# Mutating a minibinder against an Ideonella DUF3297 protein

The target is a DUF3297 family protein from Ideonella, or possibly one domain of it.

Target sequence: MTEATTRPELPDHLSTDPKSPFYNAQVFEHDIGIRFNGNERRDVAEYCVSEGWIKVPVGNKVDRKGQPLLIKLKGPVEAYYL

The binder is a helical miniprotein of 93 residues.

Starting sequence: GDKEEFYRELKEIIIAIANEFFQQFRETGSAAFRANIIANFREAIFEFMEDYGFEDEFKNEEEYREFEEYLRRFFRGIGRIFEAFEDEEDENR

Backbone model:
Amino acid sequence: MTEATTRPELPDHLSTDPKSPFYNAQVFEHDIGIRFNGNERRDVAEYCVSEGWIKVPVGNKVDRKGQPLLIKLKGPVEAYYL
Amino acid sequence: GDKEEFYRELKEIIIAIANEFFQQFRETGSAAFRANIIANFREAIFEFMEDYGFEDEFKNEEEYREFEEYLRRFFRGIGRIFEAFEDEEDENR
């Protein structure tokens, strides 16, 4: 049985960065899976289903702010609760 | 100095991005992704440059030309590698 107050619908655009306007703490109370180009990925920091992209870290590199360097990969995206 | 370290770090980041695209090229069953691999790589580099704030770094023409030539060499190399992968796949399929 799914409790309506504990599992919102997955948004079209979601970010793991708490400073992002696309962050959603309620969604992150649950485990989320991402499939990109038909392959499951566990390293996705941000996605947008309608625009068809994900952002993932690139090796151990960091950006100028000291945060993991992310790159955008374009392709079909599926997001789902695990 | 800081400028030399900056270019070294930039080169390492671009190589890391290229390696991610090589992994995707080898692992994907998507013909559409493979056909668009170079365009997708260029877009990823463009997005990285915007996020990194490169427009502030190119305040004189000489620095921009140096960086542009570096990228052109990198893209030529990447294109040749992708062509080799396509040729190998045709022989194996």
């Amino acid at each position: 049985m799914t409790e309506a107050t504990t599992r919102p619908e997955l948004p079209d655009h979601l970010s793991t960065d708490p400073k992002s306007p696309f962050y959603n703490a309620q969604v992150f109370e649950h485990d989320i899976g991402i499939r990109f180009n038909g392959n499951e990925r566990r390293d996705v920091a941000e996605y947008c289903v309608s625009e068809g992209w994900i952002k993932v870290p690139v090796g151990n590199k960091v950006d100028r702010k000291g945060q993991p360097l992310l790159i955008k990969l374009k392709g079909p995206v599926e997001a789902y609760y695990l | 100095g800081d400028k030399e370290e900056f270019y070294r770090e930039l080169k390492e980041i671009i190589i890391a991005i290229a390696n991610e695209f090589f992994q995707q090229f080898r692992e994907t069953g998507s013909a559409a992704f493979r056909a668009n691999i170079i365009a997708n790589f260029r877009e990823a580099i463009f997005e990285f440059m915007e996020d990194y704030g490169f427009e502030d770094e190119f305040k004189n023409e000489e620095e921009y030309r140096e960086f542009e030539e570096y990228l052109r060499r990198f893209f030529r190399g990447i294109g040749r590698i992708f062509e080799a992968f396509e040729d190998e796949e045709d022989e194996n399929r």

The target's site spans strands and loops, with hydrophobic F36, V58, L69, I71 and L73 lying among basic R41, K61, R64, K72 and K74. The binder meets it mainly through helices 1 and 2.

All structures and binding effects here are computed, so experiments might show something different. Each step mutates the parent sequence, the best design so far, and its mutations carry forward only if it becomes the new parent. Mutated positions always belong to the binder.

## E20Q and F21V

What do E20Q and F21V do in helix 1? Predicted affinity falls. In the parent, E20 forms a salt bridge with target R41, and both residues lie against target L73. The variant cannot be placed reliably, perhaps because it gives up both a charge and a large ring.

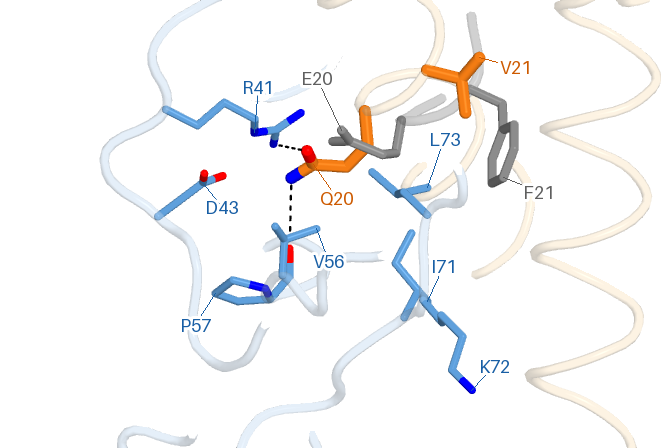
E20Q and F21V near target R41, I71 and L73, with old side chains gray, new ones orange and target residues blue. Throughout, dashed lines are the polar contacts of just the one model drawn; the text follows the consensus of the predictions, so the two can differ.

## I17M, T28H and E57Q

How do I17M, T28H and E57Q fare together? They bring a predicted loss and an uncertain binding mode. I17 originally rests on target V58 and I71, while in the loops T28 grazes target N37 and E57 pairs with target R64. Flexible methionine or the neutralized charge could be responsible.

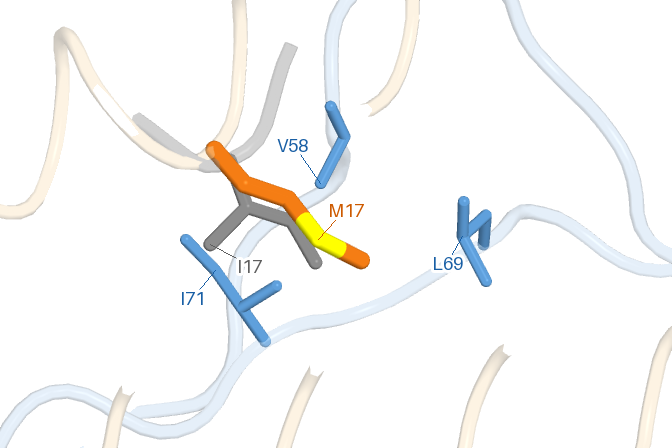
I17M with target V58, L69 and I71.

## I17D and F33K

What follows from I17D and F33K? The variant is a poorer predicted binder, with no dependable placement. F33, in helix 2, only brushes target N37 and K74. Aspartate at 17 is the likelier problem, since burying a charge against target V58 and I71 is costly.

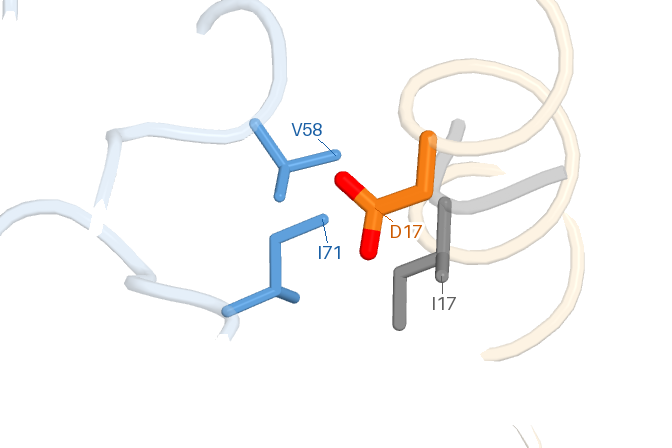
I17D, overlaid on the parent's pose, with target V58 and I71.

## D2L, E20V, S30N and E57D

What happens with D2L, E20V, S30N and E57D? Predicted affinity rises, making this the new parent. V20 gives up the salt bridge to target R41 but adds target V58 to its contacts with I71 and L73, which plausibly suits this hydrophobic patch. D57 still pairs with target R64, and neither L2 nor N30 makes lasting contact. Binder N40 also settles against target K74, so the credit cannot be assigned.

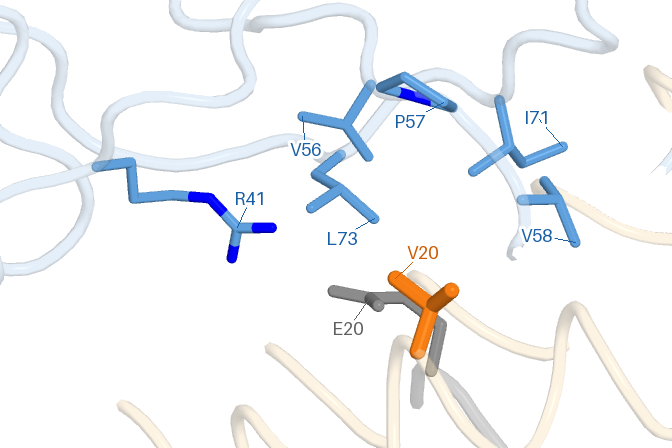
E20V with target R41, V58, I71 and L73.

## E12F and E43L

How does the binder respond to E12F and E43L? The predicted effect is negative, and the pose becomes doubtful. E12 in helix 1 and E43 in helix 2 pair with target K61 and K74, respectively. Hydrophobic replacements can form neither salt bridge.

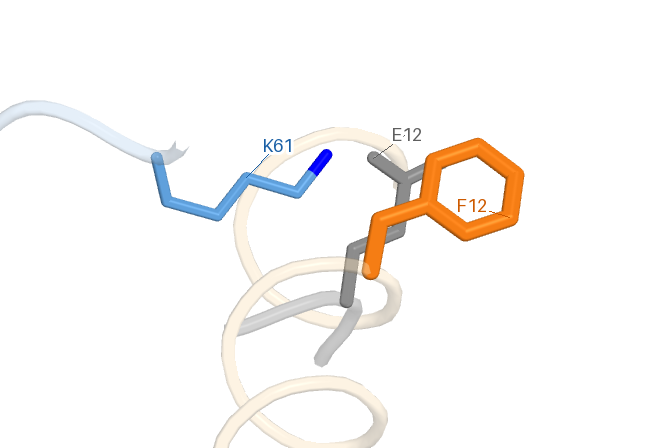
E12F with target K61.

## E12K and F21L

What comes of E12K and F21L? Predicted affinity falls sharply, and no trustworthy complex emerges. Lysine puts a positive charge near target K61, while leucine shrinks the side chain covering target I71 and L73. Either could contribute.

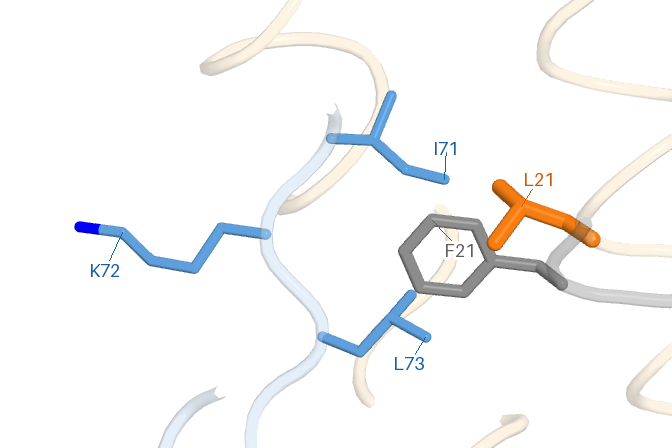
F21L with target I71, K72 and L73.

## E12R and N36D

And E12R with N36D? Predicted affinity is about unchanged, so the parent stays. R12 only skims target K61, and D36 in helix 2 loses a faint contact with target K74 and G75. The E12 salt bridge appears dispensable, which points toward E43L and F21L in the previous two steps.

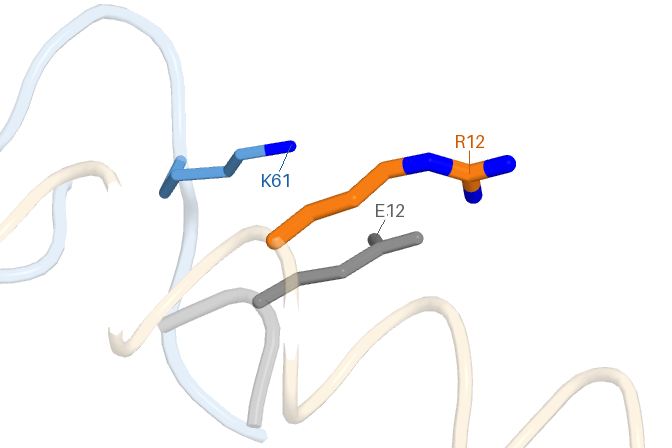
E12R with target K61.

## A16G and Y52A

What is the effect of A16G and Y52A? The result is a predicted loss. A52 in helix 2 keeps the backbone hydrogen bond to target R64 but loses the ring's contact with it. G16 still grazes target V58, though no longer K61, and glycine may also loosen helix 1.

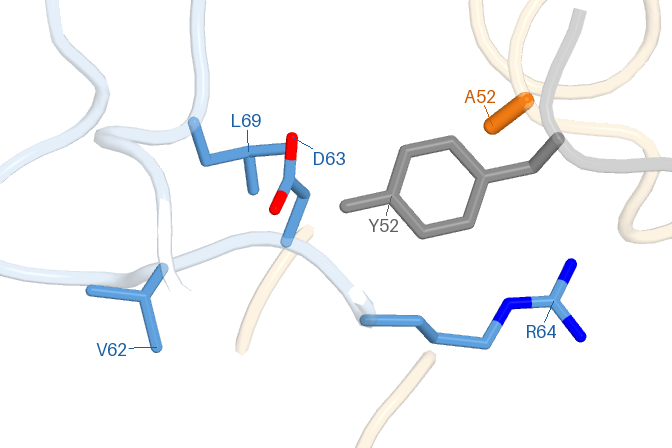
Y52A with target D63, R64 and L69.

## I37L, E47R and F48M

How do I37L, E47R and F48M affect helix 2? Predicted affinity drops, leaving the pose unresolved. In the parent, I37 has no regular target contact, E47 lightly touches target K72, and F48 covers target L69. Charge repulsion or the missing ring may explain the decline.

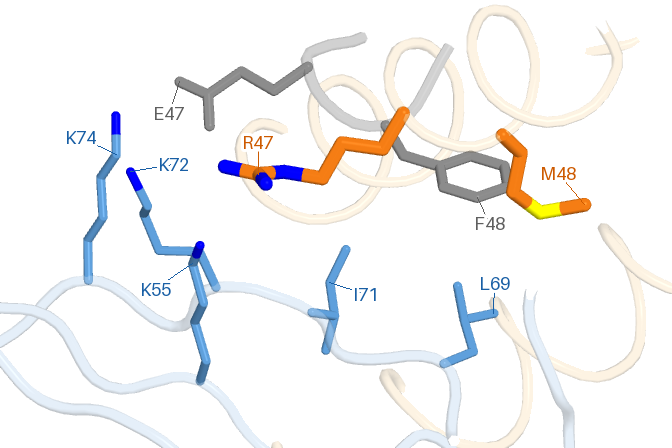
E47R and F48M, overlaid on the parent's pose, with target L69, K72 and K74.

## E12Q and A44Y

Where do E12Q and A44Y lead? They give a poorer predicted binder that cannot be positioned with confidence. Glutamine removes the apparently optional salt bridge to target K61. A44 in helix 2 sits against target I71, where tyrosine may be too bulky.

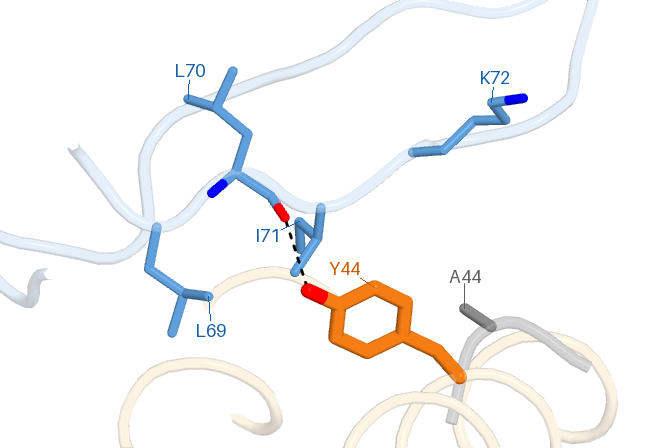
A44Y with target L69, L70, I71 and K72.

## F33M and E47L

What about F33M and E47L? The predicted effect is negative. The parent's F33 lies against target N37 and P76, whereas M33 only brushes N37. L47 loses the light contact with target K72, and removing an acid near target lysines may weaken electrostatic attraction.

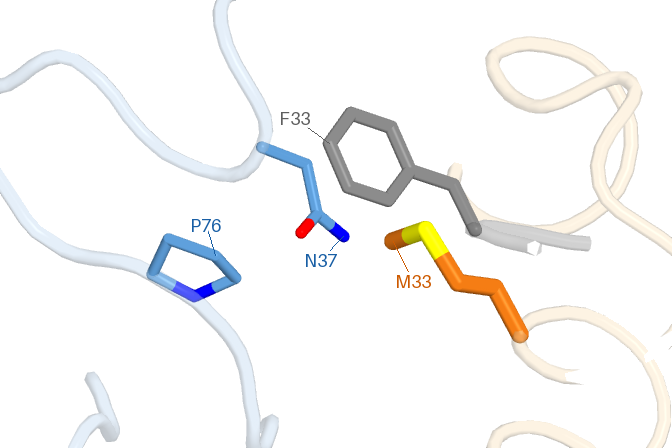
F33M with target N37 and P76.

## E27L, F33Y and N40D

What do E27L, F33Y and N40D bring? A predicted gain results, and all three carry forward. Y33 stays against target N37 and hydrogen bonds to the backbone of target K74. D40 loses its own bond to that backbone but remains beside the lysine, where a negative charge should be welcome. L27 still only grazes target N39, and binder Q24 gains a hydrogen bond to target R41. No single cause is isolated.

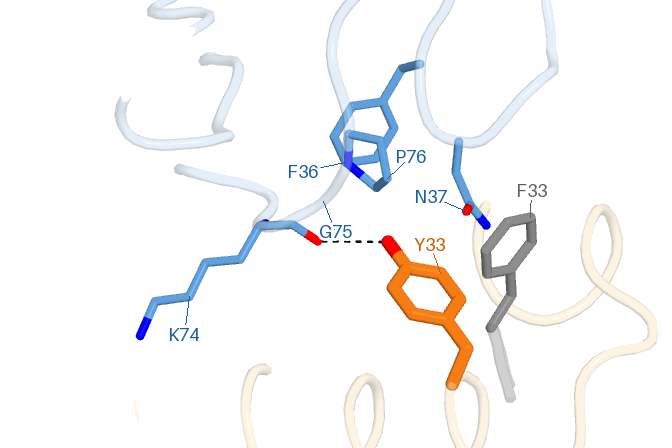
F33Y with target N37, K74 and P76.

## L27Y and A44Y

How does the pair L27Y and A44Y perform? The predicted loss is large, with no reliable pose. L27, in helix 1, has only marginal contact with target N39. A44Y has now accompanied two losses, supporting the idea of limited room beside target I71.

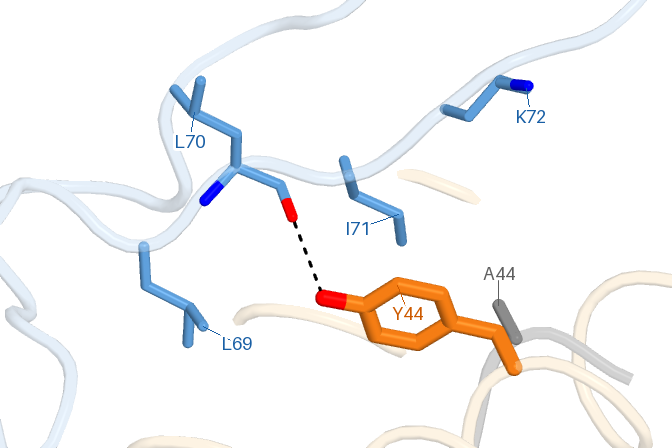
A44Y with target L69, I71 and K72.

## F21H and L27Y

What changes with F21H and L27Y? Predicted affinity falls steeply, and the binder's placement is uncertain. Histidine offers target I71 and L73 a smaller, more polar ring, probably a poor match. L27Y, near target N39, also appears in the previous loss and may contribute.

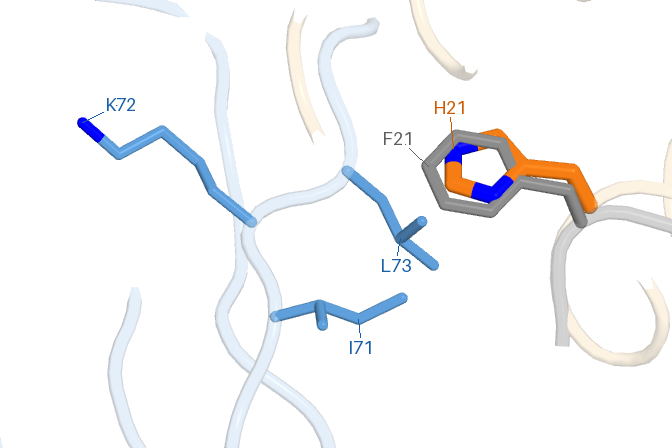
F21H with target I71, K72 and L73.

## E9L, E43Q, F48S and F54W

How do E9L, E43Q, F48S and F54W combine? They make a much poorer predicted binder, without a settled pose. E9 has no steady contact, and loop residue F54 only skims target R64. The likelier costs are E43's salt bridge to target K74 and F48's cover over target L69.

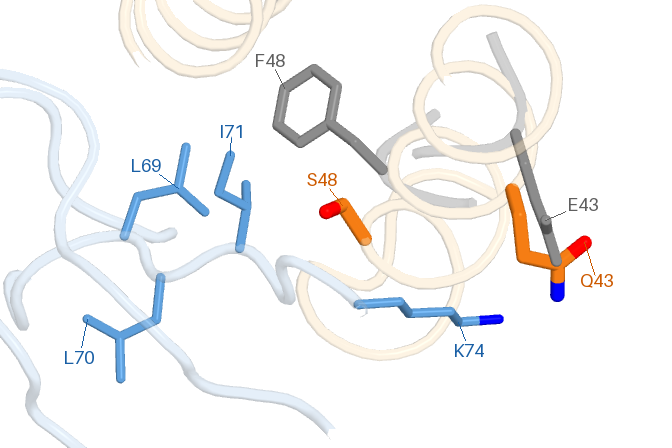
E43Q and F48S with target L69, I71 and K74.

## F21R and L27N

What results from F21R and L27N? The predicted effect is strongly negative, and the complex is poorly defined. L27 hardly reaches target N39, but arginine at 21 brings a charge to hydrophobic target I71 and L73. Every replacement of F21 has accompanied a loss, though none is tested alone.

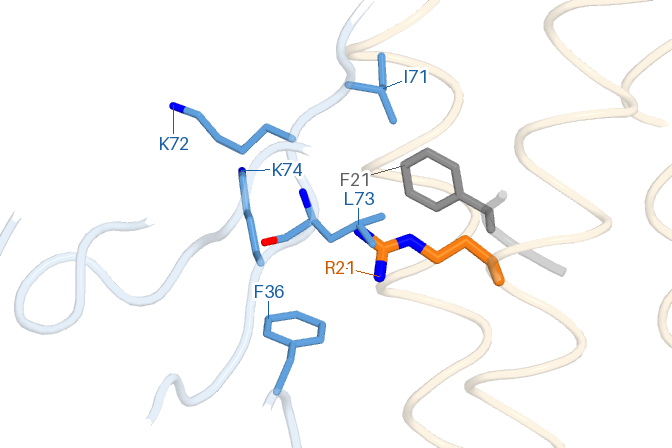
F21R, overlaid on the parent's pose, with target I71 and L73.

## Y33V and Y52N

What happens with Y33V and Y52N? Predicted affinity rises, and this becomes the parent. V33 keeps contact with target N37 but loses the hydrogen bond to K74. N52 retains the backbone bond to target R64 without the ring's contacts to D63 and R64.

The gain may come from a shift elsewhere. Binder I13 meets target L69, D40 bonds to the backbone of target K74, and E47 pairs with that lysine. Meanwhile, binder A16, V20 and Q24 lose contacts with target K61, V58 and R41, respectively.

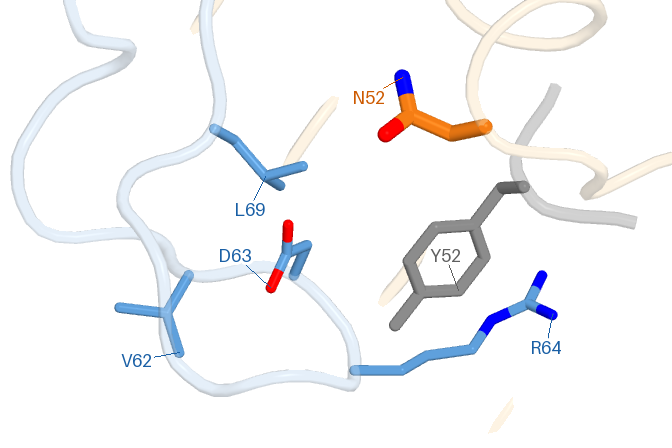
Y52N with target D63, R64 and L69.

## L27A and E66R

How do L27A and E66R fare? They yield a better predicted binder and are both kept. A27 grazes target N39 just as leucine does, and position 66 in helix 3 makes no lasting contact either way. The contacts do not explain this gain.

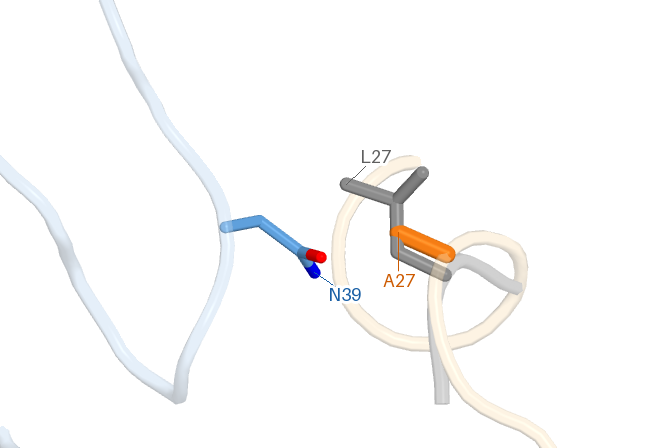
L27A with target N39.

## Q24E and V33F

What is the outcome of Q24E and V33F? Predicted affinity falls. E24 keeps contact with target F36 and trades L73 for a hydrogen bond to N37 and a salt bridge to R41, while F33 only brushes target N37 and K74. Binder A16 and V20 gain contacts, but I13 leaves target L69, and D40 and E47 lose their bonds to target K74. These changes partly reverse the earlier shift, which may outweigh the new salt bridge.

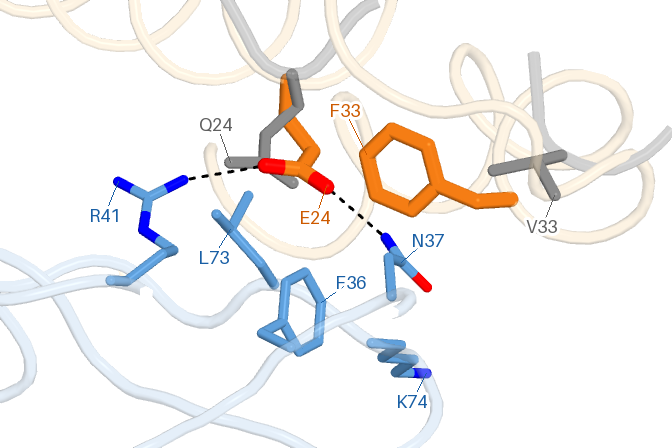
Q24E and V33F with target F36, N37, R41, L73 and K74.

## The final design

The best design comes from the L27A and E66R step. It carries D2L, E20V, E27A, S30N, F33V, N40D, Y52N, E57D and E66R, and is a far better predicted binder than the start, with a confidently modelled interface.

Final sequence: GLKEEFYRELKEIIIAIANVFFQQFRATGNAAVRANIIADFREAIFEFMEDNGFEDDFKNEEEYRRFEEYLRRFFRGIGRIFEAFEDEEDENR

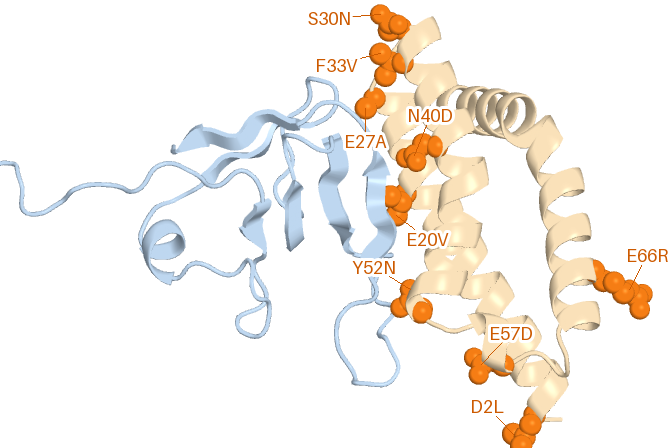
The final complex, with the target pale blue, the binder pale orange and side chains that differ from the start as orange spheres.

## What this target wants

The predictions favor a hydrophobic center, with binder I13, I17, V20, F21 and F48 covering target V58, L69, I71 and L73. Phenylalanine seems preferred at 21 and 48, and a small residue at 44. Neutral Q24 lies against target F36 and L73.

Around this center, they favor acids facing the target's basic residues: D40 and E47 near K74, E47 also pairing with K72, and D57 with R64. Binder E43 seems worth keeping, while E12's salt bridge appears optional. Positions 27, 33 and 52 do not need large side chains.

The predictions disfavor charged or polar residues at 17, 21 and 48, bulk at 44, and removing the acids along helix 2. Since every step changes several residues, each of these preferences remains an inference.